The target is an acyl-CoA thioester hydrolase from Alphaproteobacteria.

Target sequence: MTSESEAAGFRQDDWYCLPLRIYYEDTDAGGIVYYANYLRFAERARTEMLRHAGIEQQAFRAQNGLIFAVSSCQIHYRQPARLDDRIIVKTRVEAMTAARIKMQQEIWRDGDRLTDLEVWIVCLREDGRPARVPSMVKASLELFTREGKAD

Starting minibinder: QKPYDSLTINLNYKGKPISLIFTKEGFKENLKSFKKDIEKIKDPEDRKYAEIIYEQIKEDLEQ

Computed backbone of the complex, before any changes:
């Protein structure tokens, strides 16, 4: 049983927020976060948002025969994160279709937005064919759905 | 690990974003065009960061 006091992140309005620290392992020789690691931070944040909403992906797969996969990602690098920075990865659902979930993610250092992403997630059967996003998943994600759906 | 079907990388540039599109094919030609577009960035800080991103991508993909 995981205690709620041990949650990796928190909700603020309709955003799930995951605080992270930048370590040497995240940076290149010049102390700038490696471009690909922003994608890893974003993936971690999406995973933790799902967990916060009650969706544990291994159990979900076992129970439903379904997985979530990224079909496309658009990422905009605006300013670098550097060694020792504290960042917050914010994640919000922008839209859902029958088989896909569109998410907006933003990576902030204090008042500066360093990076933003638009991510399309597809729901798939284990054989790789598209599947409908279960209604209970959509309901669970309402906490983190853009204004006009959550309030 | 399953790769993205596509990944679009956008950099700061006034007006239109400078974009690199990763697919499973054709990224070498896109990378050359991307470098040329970065050289057109007028703001020196934006260009410097864009050049750092370019070099990281190049190292990652052309090793």
């Amino acid at each position: 049983m995981t205690s709620e006091s041990e949650a990796a992140g928190f909700r603020q309005d309709d955003w799930y927020c995951l605080p992270l620290r930048i370590y040497y392992e995240d940076t290149d020789a010049g102390g700038i976060v490696y471009y690909a690691n922003y994608l890893r931070f974003a993936e971690r944040a999406r995973t933790e948002m799902l967990r916060h909403a009650g969706i544990e992906q291994q159990a979900f797969r076992a129970q439903n025969g379904l997985i979530f996969a990224v079909s496309s990602c658009q990422i905009h690098y605006r300013q670098p994160a550097r060694l020792d920075d504290r960042i917050i990865v914010k994640t919000r659902v922008e839209a859902m279709t029958a088989a896909r979930i569109k998410m907006q993610q933003e990576i902030w250092r204090d008042g500066d937005r360093l990076t933003d992403l638009e991510v399309w997630i597809v729901c798939l059967r284990e054989d790789g064919r598209p599947a409908r996003v279960p209604s209970m998943v959509k309901a669970s994600l309402e906490l983190f759905t853009r204004e006009g759906k959550a309030d | 690990q399953k790769p993205y079907d596509s990944l679009t990388i956008n950099l700061n540039y006034k007006g239109k974003p400078i974009s690199l599109i990763f697919t499973k094919e054709g990224f070498k030609e896109n990378l050359k065009s991307f470098k040329k577009d970065i050289e057109k960035i007028k703001d020196p800080e934006d260009r410097k960061y864009a050049e750092i991103i370019y070099e990281q991508i190049k190292e990652d993909l052309e090793q």

All structures and binding outcomes here are computed predictions, and none has been measured experimentally.

## Round 1: S6H, I57M, D60M

The binder's strand residue Ser6 pairs with the backbone of target Cys73. On its second helix, Ile57 touches target Tyr35, while Asp60 touches Tyr34 and hydrogen-bonds to Tyr35. What do S6H, I57M and D60M do?

Prediction: The variant underperforms the start in silico. Both methionines reach Tyr35, but Met60 loses the hydrogen bond and His6 loses the backbone pairing. Either loss could be responsible.

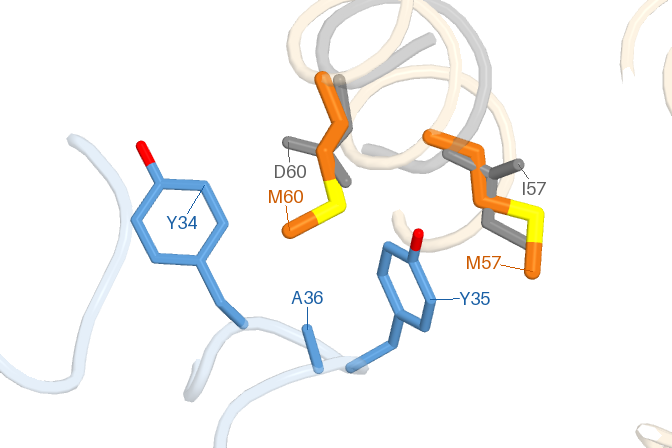
D60M and I57M beside target Tyr34, Tyr35 and Ala36, with old side chains in gray, new ones in orange and target residues in blue. In every panel, a dashed line is a polar contact in that particular model; the text counts only contacts that most of the models share.

## Round 2: K2I, N10T, N12G

Binder Lys2 has no steady contact, Asn10 pairs with the backbone of target Ile75 and Tyr77, and Asn12 hydrogen-bonds to the backbone of target Arg78. How do K2I, N10T and N12G fare?

Prediction: Predicted binding is stronger, making this the current lead. Thr10 keeps the pairing, Gly12 hydrogen-bonds to target His76, and binder Tyr13 now engages target Arg78 and Gln79. Threonine favors strands and glycine may let the loop settle, though neither effect is isolated.

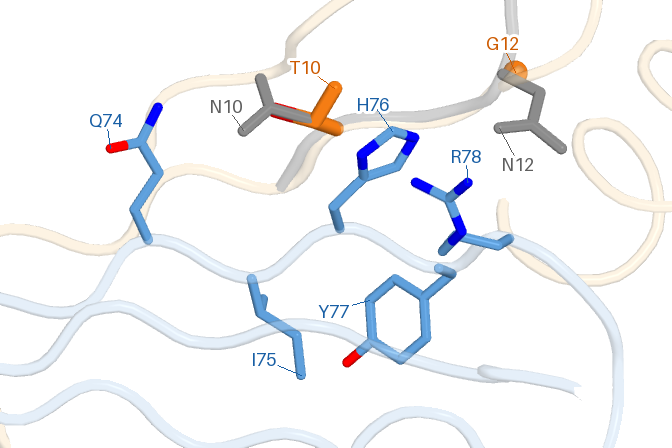
N10T and N12G along target residues Gln74 to Arg78.

## Round 3: L7F, Y49F, Q56S

Binder Leu7 sits against target Leu39 and Cys73, and helical Tyr49 against target Tyr77 through Pro80. Gln56, further along that helix, hydrogen-bonds to target Asp28 and the backbone around Tyr34. What follows from L7F, Y49F and Q56S?

Prediction: Predicted binding is much weaker. Both phenylalanines keep their predecessors' contacts, but Ser56 makes none of the hydrogen bonds, probably because it is too short.

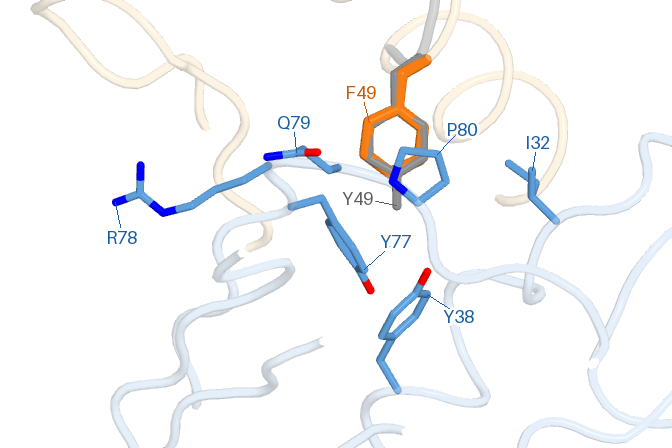
Y49F among target Ile32, Tyr38 and Tyr77 through Pro80.

## Round 4: L7M, Y49N

Binder Leu7 offers a compact greasy side chain to target Leu39 and Cys73, while Tyr49 spreads its ring across target Tyr77 through Pro80. What happens with L7M and Y49N?

Prediction: In silico, the pair falls far below the current lead. Met7 touches only Leu39, and Asn49 only Pro80. A small amide likely cannot cover the surface that the ring does.

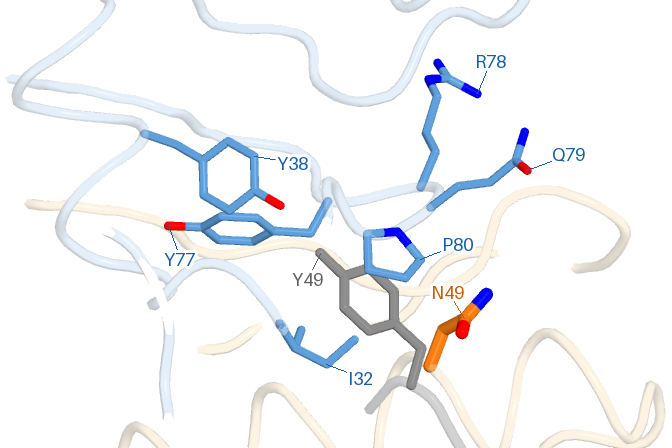
Y49N with target Ile32, Tyr38 and Tyr77 through Pro80.

## Round 5: L7M, I57L

Again Leu7 is the binder's contact with target Leu39 and Cys73, and Ile57 leans on target Tyr35. How does L7M do alongside I57L?

Prediction: This variant outperforms in silico and becomes the current lead. Met7 keeps both contacts and adds target Ile75, Leu57 stays on Tyr35, and binder Glu59 gains a hydrogen bond to target Tyr34, although binder residues 5 and 6 lose their backbone pairing. Flexible methionine may fill the patch better, and leucine suits helices, but the credit cannot be divided. The result also points to Y49N as the likelier problem in round 4.

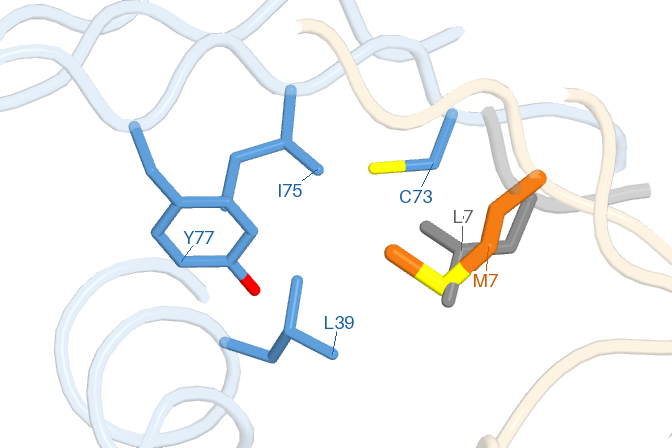
L7M beside target Leu39, Cys73, Ile75 and Tyr77.

## Round 6: Y4F, Y49M, Q56I

The binder's loop residue Tyr4 touches target Val70 and Cys73, Tyr49 covers target Tyr77 through Pro80, and Gln56 hydrogen-bonds to target Asp28 and nearby backbone. What comes of Y4F, Y49M and Q56I?

Prediction: Predicted binding drops sharply, and the binder cannot be placed reliably. With no contacts to inspect, the suspects are the missing ring at 49 and an isoleucine side chain that cannot hydrogen-bond.

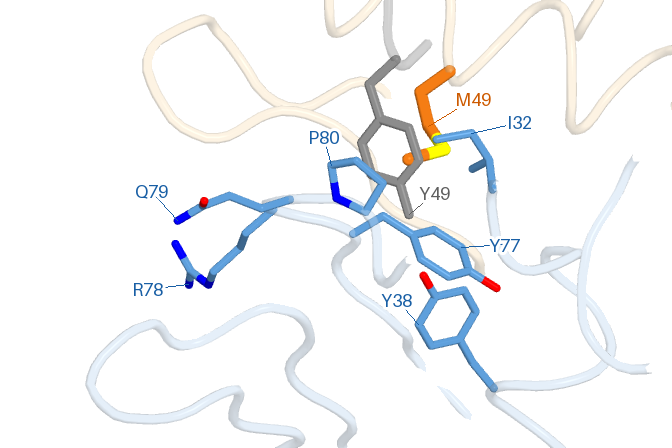
Y49M near target Ile32, Tyr38 and Tyr77 through Pro80.

## Round 7: M7R, P17D

Binder Met7 nestles among target Leu39, Cys73 and Ile75, while Pro17, in a loop, just grazes target His76. What is the effect of M7R and P17D?

Prediction: The variant underperforms badly in silico. Neither new residue holds a contact, and the binder slips, with Thr10 now pairing with target Cys73. A charge facing that nonpolar patch plausibly drives the shift.

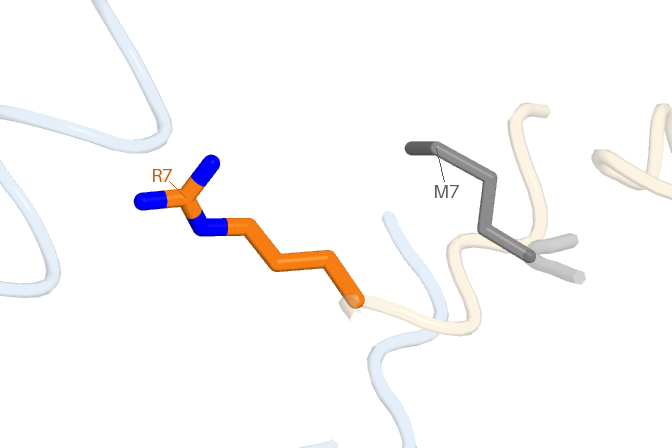
M7R, with the earlier binder overlaid on the variant's pose and no target residue near enough to draw.

## Round 8: T8A, E59H, D60L

Binder Thr8 pairs with the backbone of target Cys73 and Ile75. Near the helix's end, Glu59 and Asp60 hydrogen-bond to target Tyr34 and Tyr35, respectively. Where do T8A, E59H and D60L leave the design?

Prediction: Predicted binding is far weaker. Ala8 keeps the pairing, but His59 and Leu60 only brush the tyrosines, and binder Met7 loses target Cys73 and Ile75. The carboxylates, good partners for tyrosine hydroxyls, may be holding the helix in place.

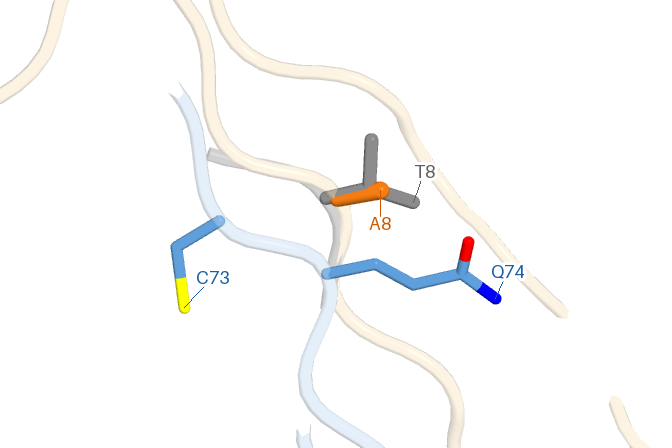
T8A next to target Cys73 and Gln74.

## Round 9: L11K, E59R

Leu11, on the binder's strand, rests against target Tyr77, and Glu59 hydrogen-bonds to target Tyr34. How do L11K and E59R play out?

Prediction: They underperform by a wide margin in silico. The pose moves, Lys11 has no lasting contact, and Arg59 hardly reaches Tyr34. Binder Gly12 and Tyr13 also lose contacts, suggesting that a nonpolar residue at 11 anchors this end of the strand.

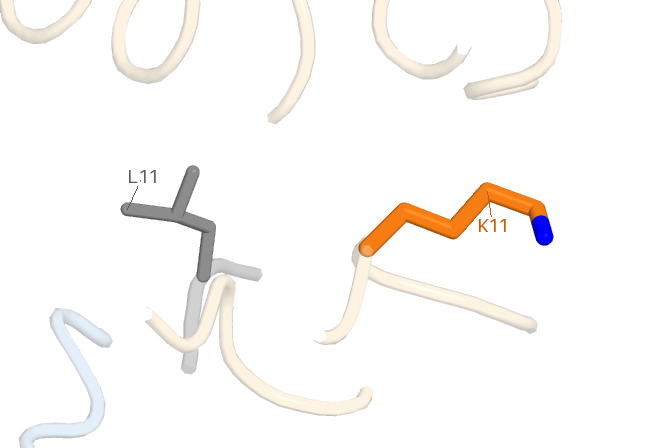
L11K, with the earlier binder superimposed on the variant's pose and no target residue close enough to show.

## Round 10: Y13M, L57T, D60V

Binder Tyr13 lies on target Arg78 and hydrogen-bonds to Gln79, while Leu57 and Asp60 both meet target Tyr35. What do Y13M, L57T and D60V bring?

Prediction: Much weaker predicted binding, with no trustworthy pose. Two hydrogen-bonding side chains are gone, and threonine and valine, both branched near the backbone, tend to suit helices poorly. Any of these could contribute.

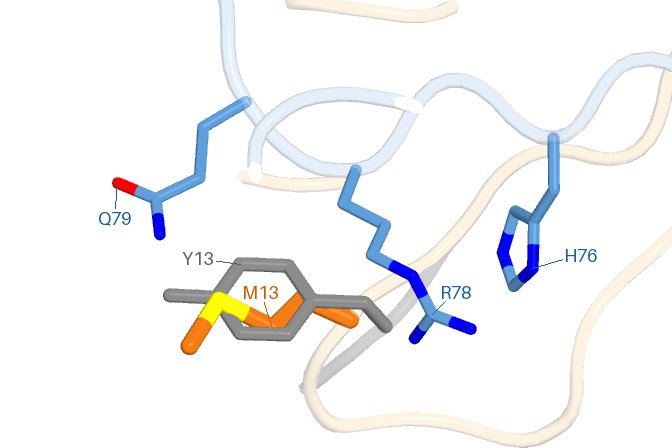
Y13M by target His76, Arg78 and Gln79.

## Round 11: I52V, L57I

On the binder's helix, Ile52 touches target Ile32 and Leu57 touches target Tyr35. What happens when I52V trims one and L57I restores the starting residue at the other?

Prediction: The variant underperforms the current lead in silico. Both contacts survive, so they explain little. The hydrogen bond from binder Glu59 to target Tyr34, gained in round 5, disappears, hinting that leucine at 57 positions the helix better, though I52V may share the blame.

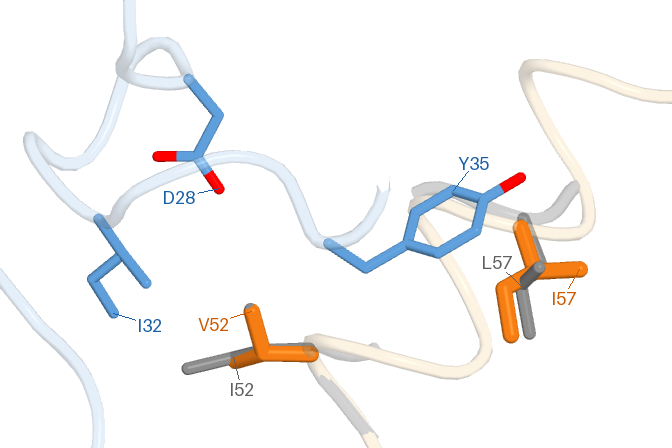
I52V and L57I with target Asp28, Ile32 and Tyr35.

## Round 12: I9L, L11P, Q56I

Binder Ile9 and Leu11 both contact target Tyr77, and Gln56 bonds to target Asp28 and the backbone of Val33 and Tyr35. What is the result of I9L, L11P and Q56I?

Prediction: Predicted binding falls steeply, and no dependable pose emerges. Proline lacks a backbone amide hydrogen and may distort the strand, while Q56I again removes a polar anchor.

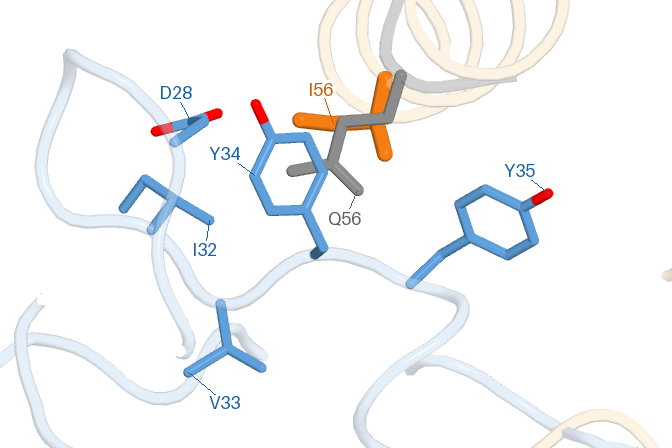
Q56I, overlaid on the earlier design's pose, with target Asp28 and Ile32 through Tyr35.

## Round 13: Q56R, D60Q

Binder Gln56 hydrogen-bonds to both the acidic target Asp28 and nearby backbone, and Asp60 hydrogen-bonds to target Tyr35. How do Q56R and D60Q compare?

Prediction: They fall well short of the current lead in silico. Arg56 forms a salt bridge with Asp28 and Gln60 keeps the Tyr35 bond, but the hydrogen bonds to the backbone of Val33 and Tyr35 vanish. Glutamine's amide, both donor and acceptor, probably fits here in a way that charge cannot replace.

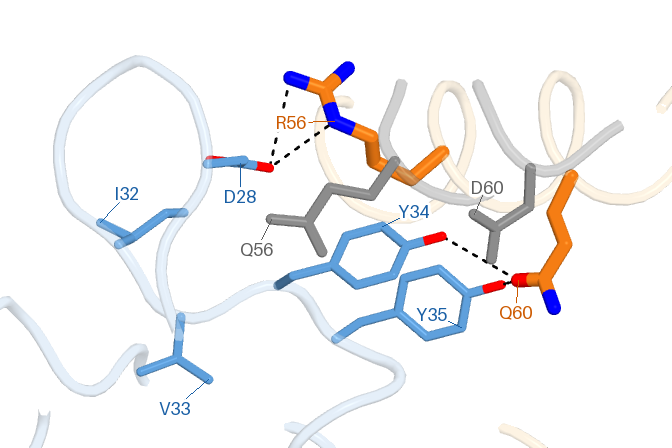
Q56R and D60Q facing target Asp28 and Ile32 through Tyr35.

## Round 14: M7D, I9V

Along the binder's strand, Met7 contacts target Leu39, Cys73 and Ile75, and Ile9 contacts target Tyr77. What changes with M7D and I9V?

Prediction: Predicted binding is greatly weakened. The binder moves, leaving Asp7 without a steady partner and Val9 only skimming Cys73. Together with M7R, this suggests that the patch disfavors either charge.

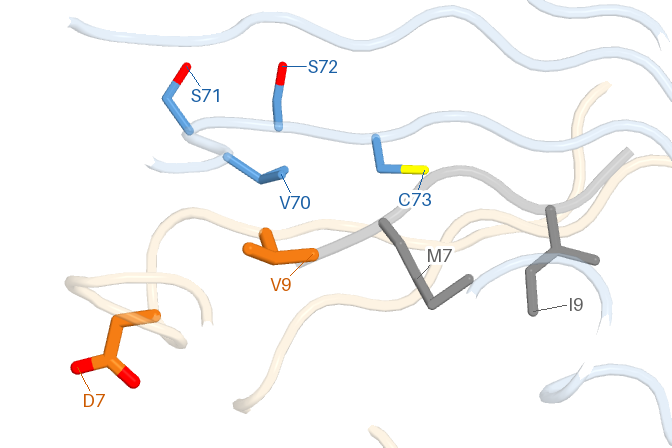
I9V and M7D near target Val70 through Cys73, with the earlier binder overlaid on the variant's pose.

## Round 15: P17L, Y49A

Binder Pro17 makes glancing contact with target His76, and Tyr49 lies across target Tyr77 through Pro80. How does the design respond to P17L and Y49A?

Prediction: It underperforms heavily in silico, and its placement becomes uncertain. Removing the ring at 49 is the likelier cause, though the proline could matter for the binder's own fold.

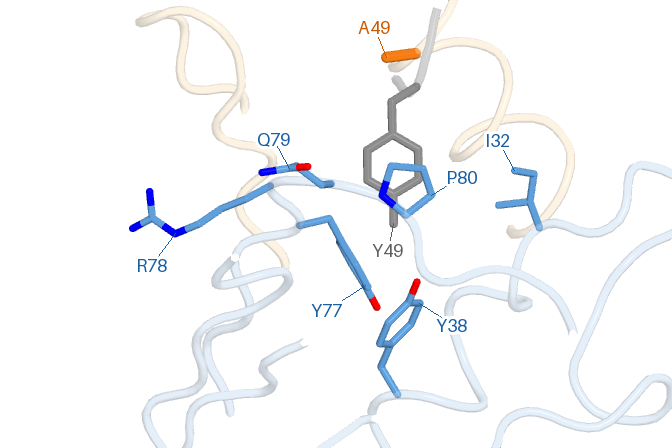
Y49A amid target Ile32, Tyr38 and Tyr77 through Pro80.

## Round 16: L11I, Y13N, I52V

Binder Leu11 touches target Tyr77, Tyr13 engages target Arg78 and Gln79, and Ile52 meets target Ile32. What do L11I, Y13N and I52V add up to?

Prediction: Predicted binding is weaker. All three keep their neighbors, but Asn13 loses the hydrogen bond to Gln79, and binder Ile53 comes off target Tyr35. The smaller side chains may simply fit less snugly.

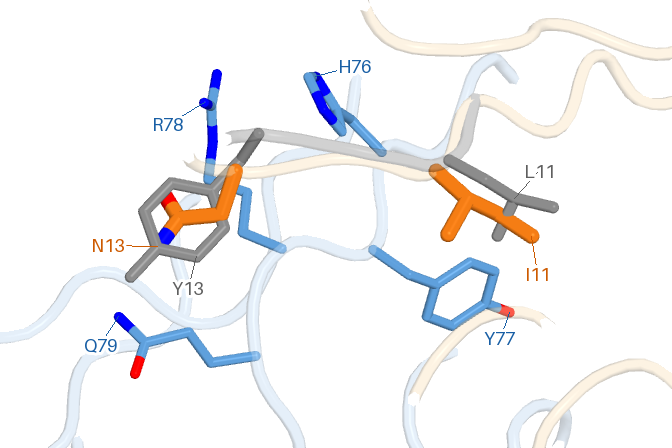
Y13N and L11I alongside target His76 through Gln79.

## What this target wants

The best design is the lead from round 5, carrying K2I, L7M, N10T, N12G and I57L. It far outperforms the start in silico, and its interface is confidently predicted.

Final sequence: QIPYDSMTITLGYKGKPISLIFTKEGFKENLKSFKKDIEKIKDPEDRKYAEIIYEQLKEDLEQ

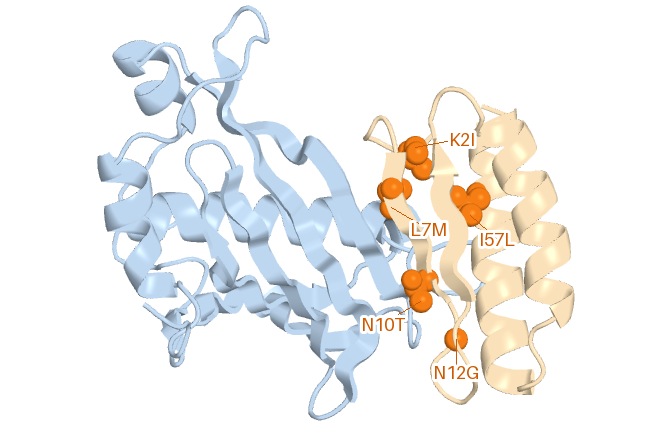
The whole final complex, with the target in pale blue, the binder in pale orange and side chains that differ from the start as orange spheres.

Mutations always come in groups here, so each position's preference is an inference. The predictions favor a binder strand that pairs, through Thr8 and Thr10, with target Cys73 to Tyr77. Its alternating side chains are best kept nonpolar: methionine at 7 for target Leu39, Cys73 and Ile75, and Ile9 and Leu11 for target Tyr77. Beyond the strand, they favor Gly12 followed by Tyr13 against target Arg78 and Gln79.

On the binder's helix, they favor tyrosine at 49 across target Tyr77 through Pro80, and aliphatic residues at 52, 53 and 57 against target Ile32 and Tyr35. Gln56 supplies hydrogen bonds to target Asp28 and nearby backbone, while Glu59 and Asp60 partner target Tyr34 and Tyr35.

The predictions argue against charges at binder positions 7 and 11, proline within the strand, and nonpolar residues at 60. Every variant that replaces Tyr49 or Gln56 has much weaker predicted binding, even the one that gains a salt bridge.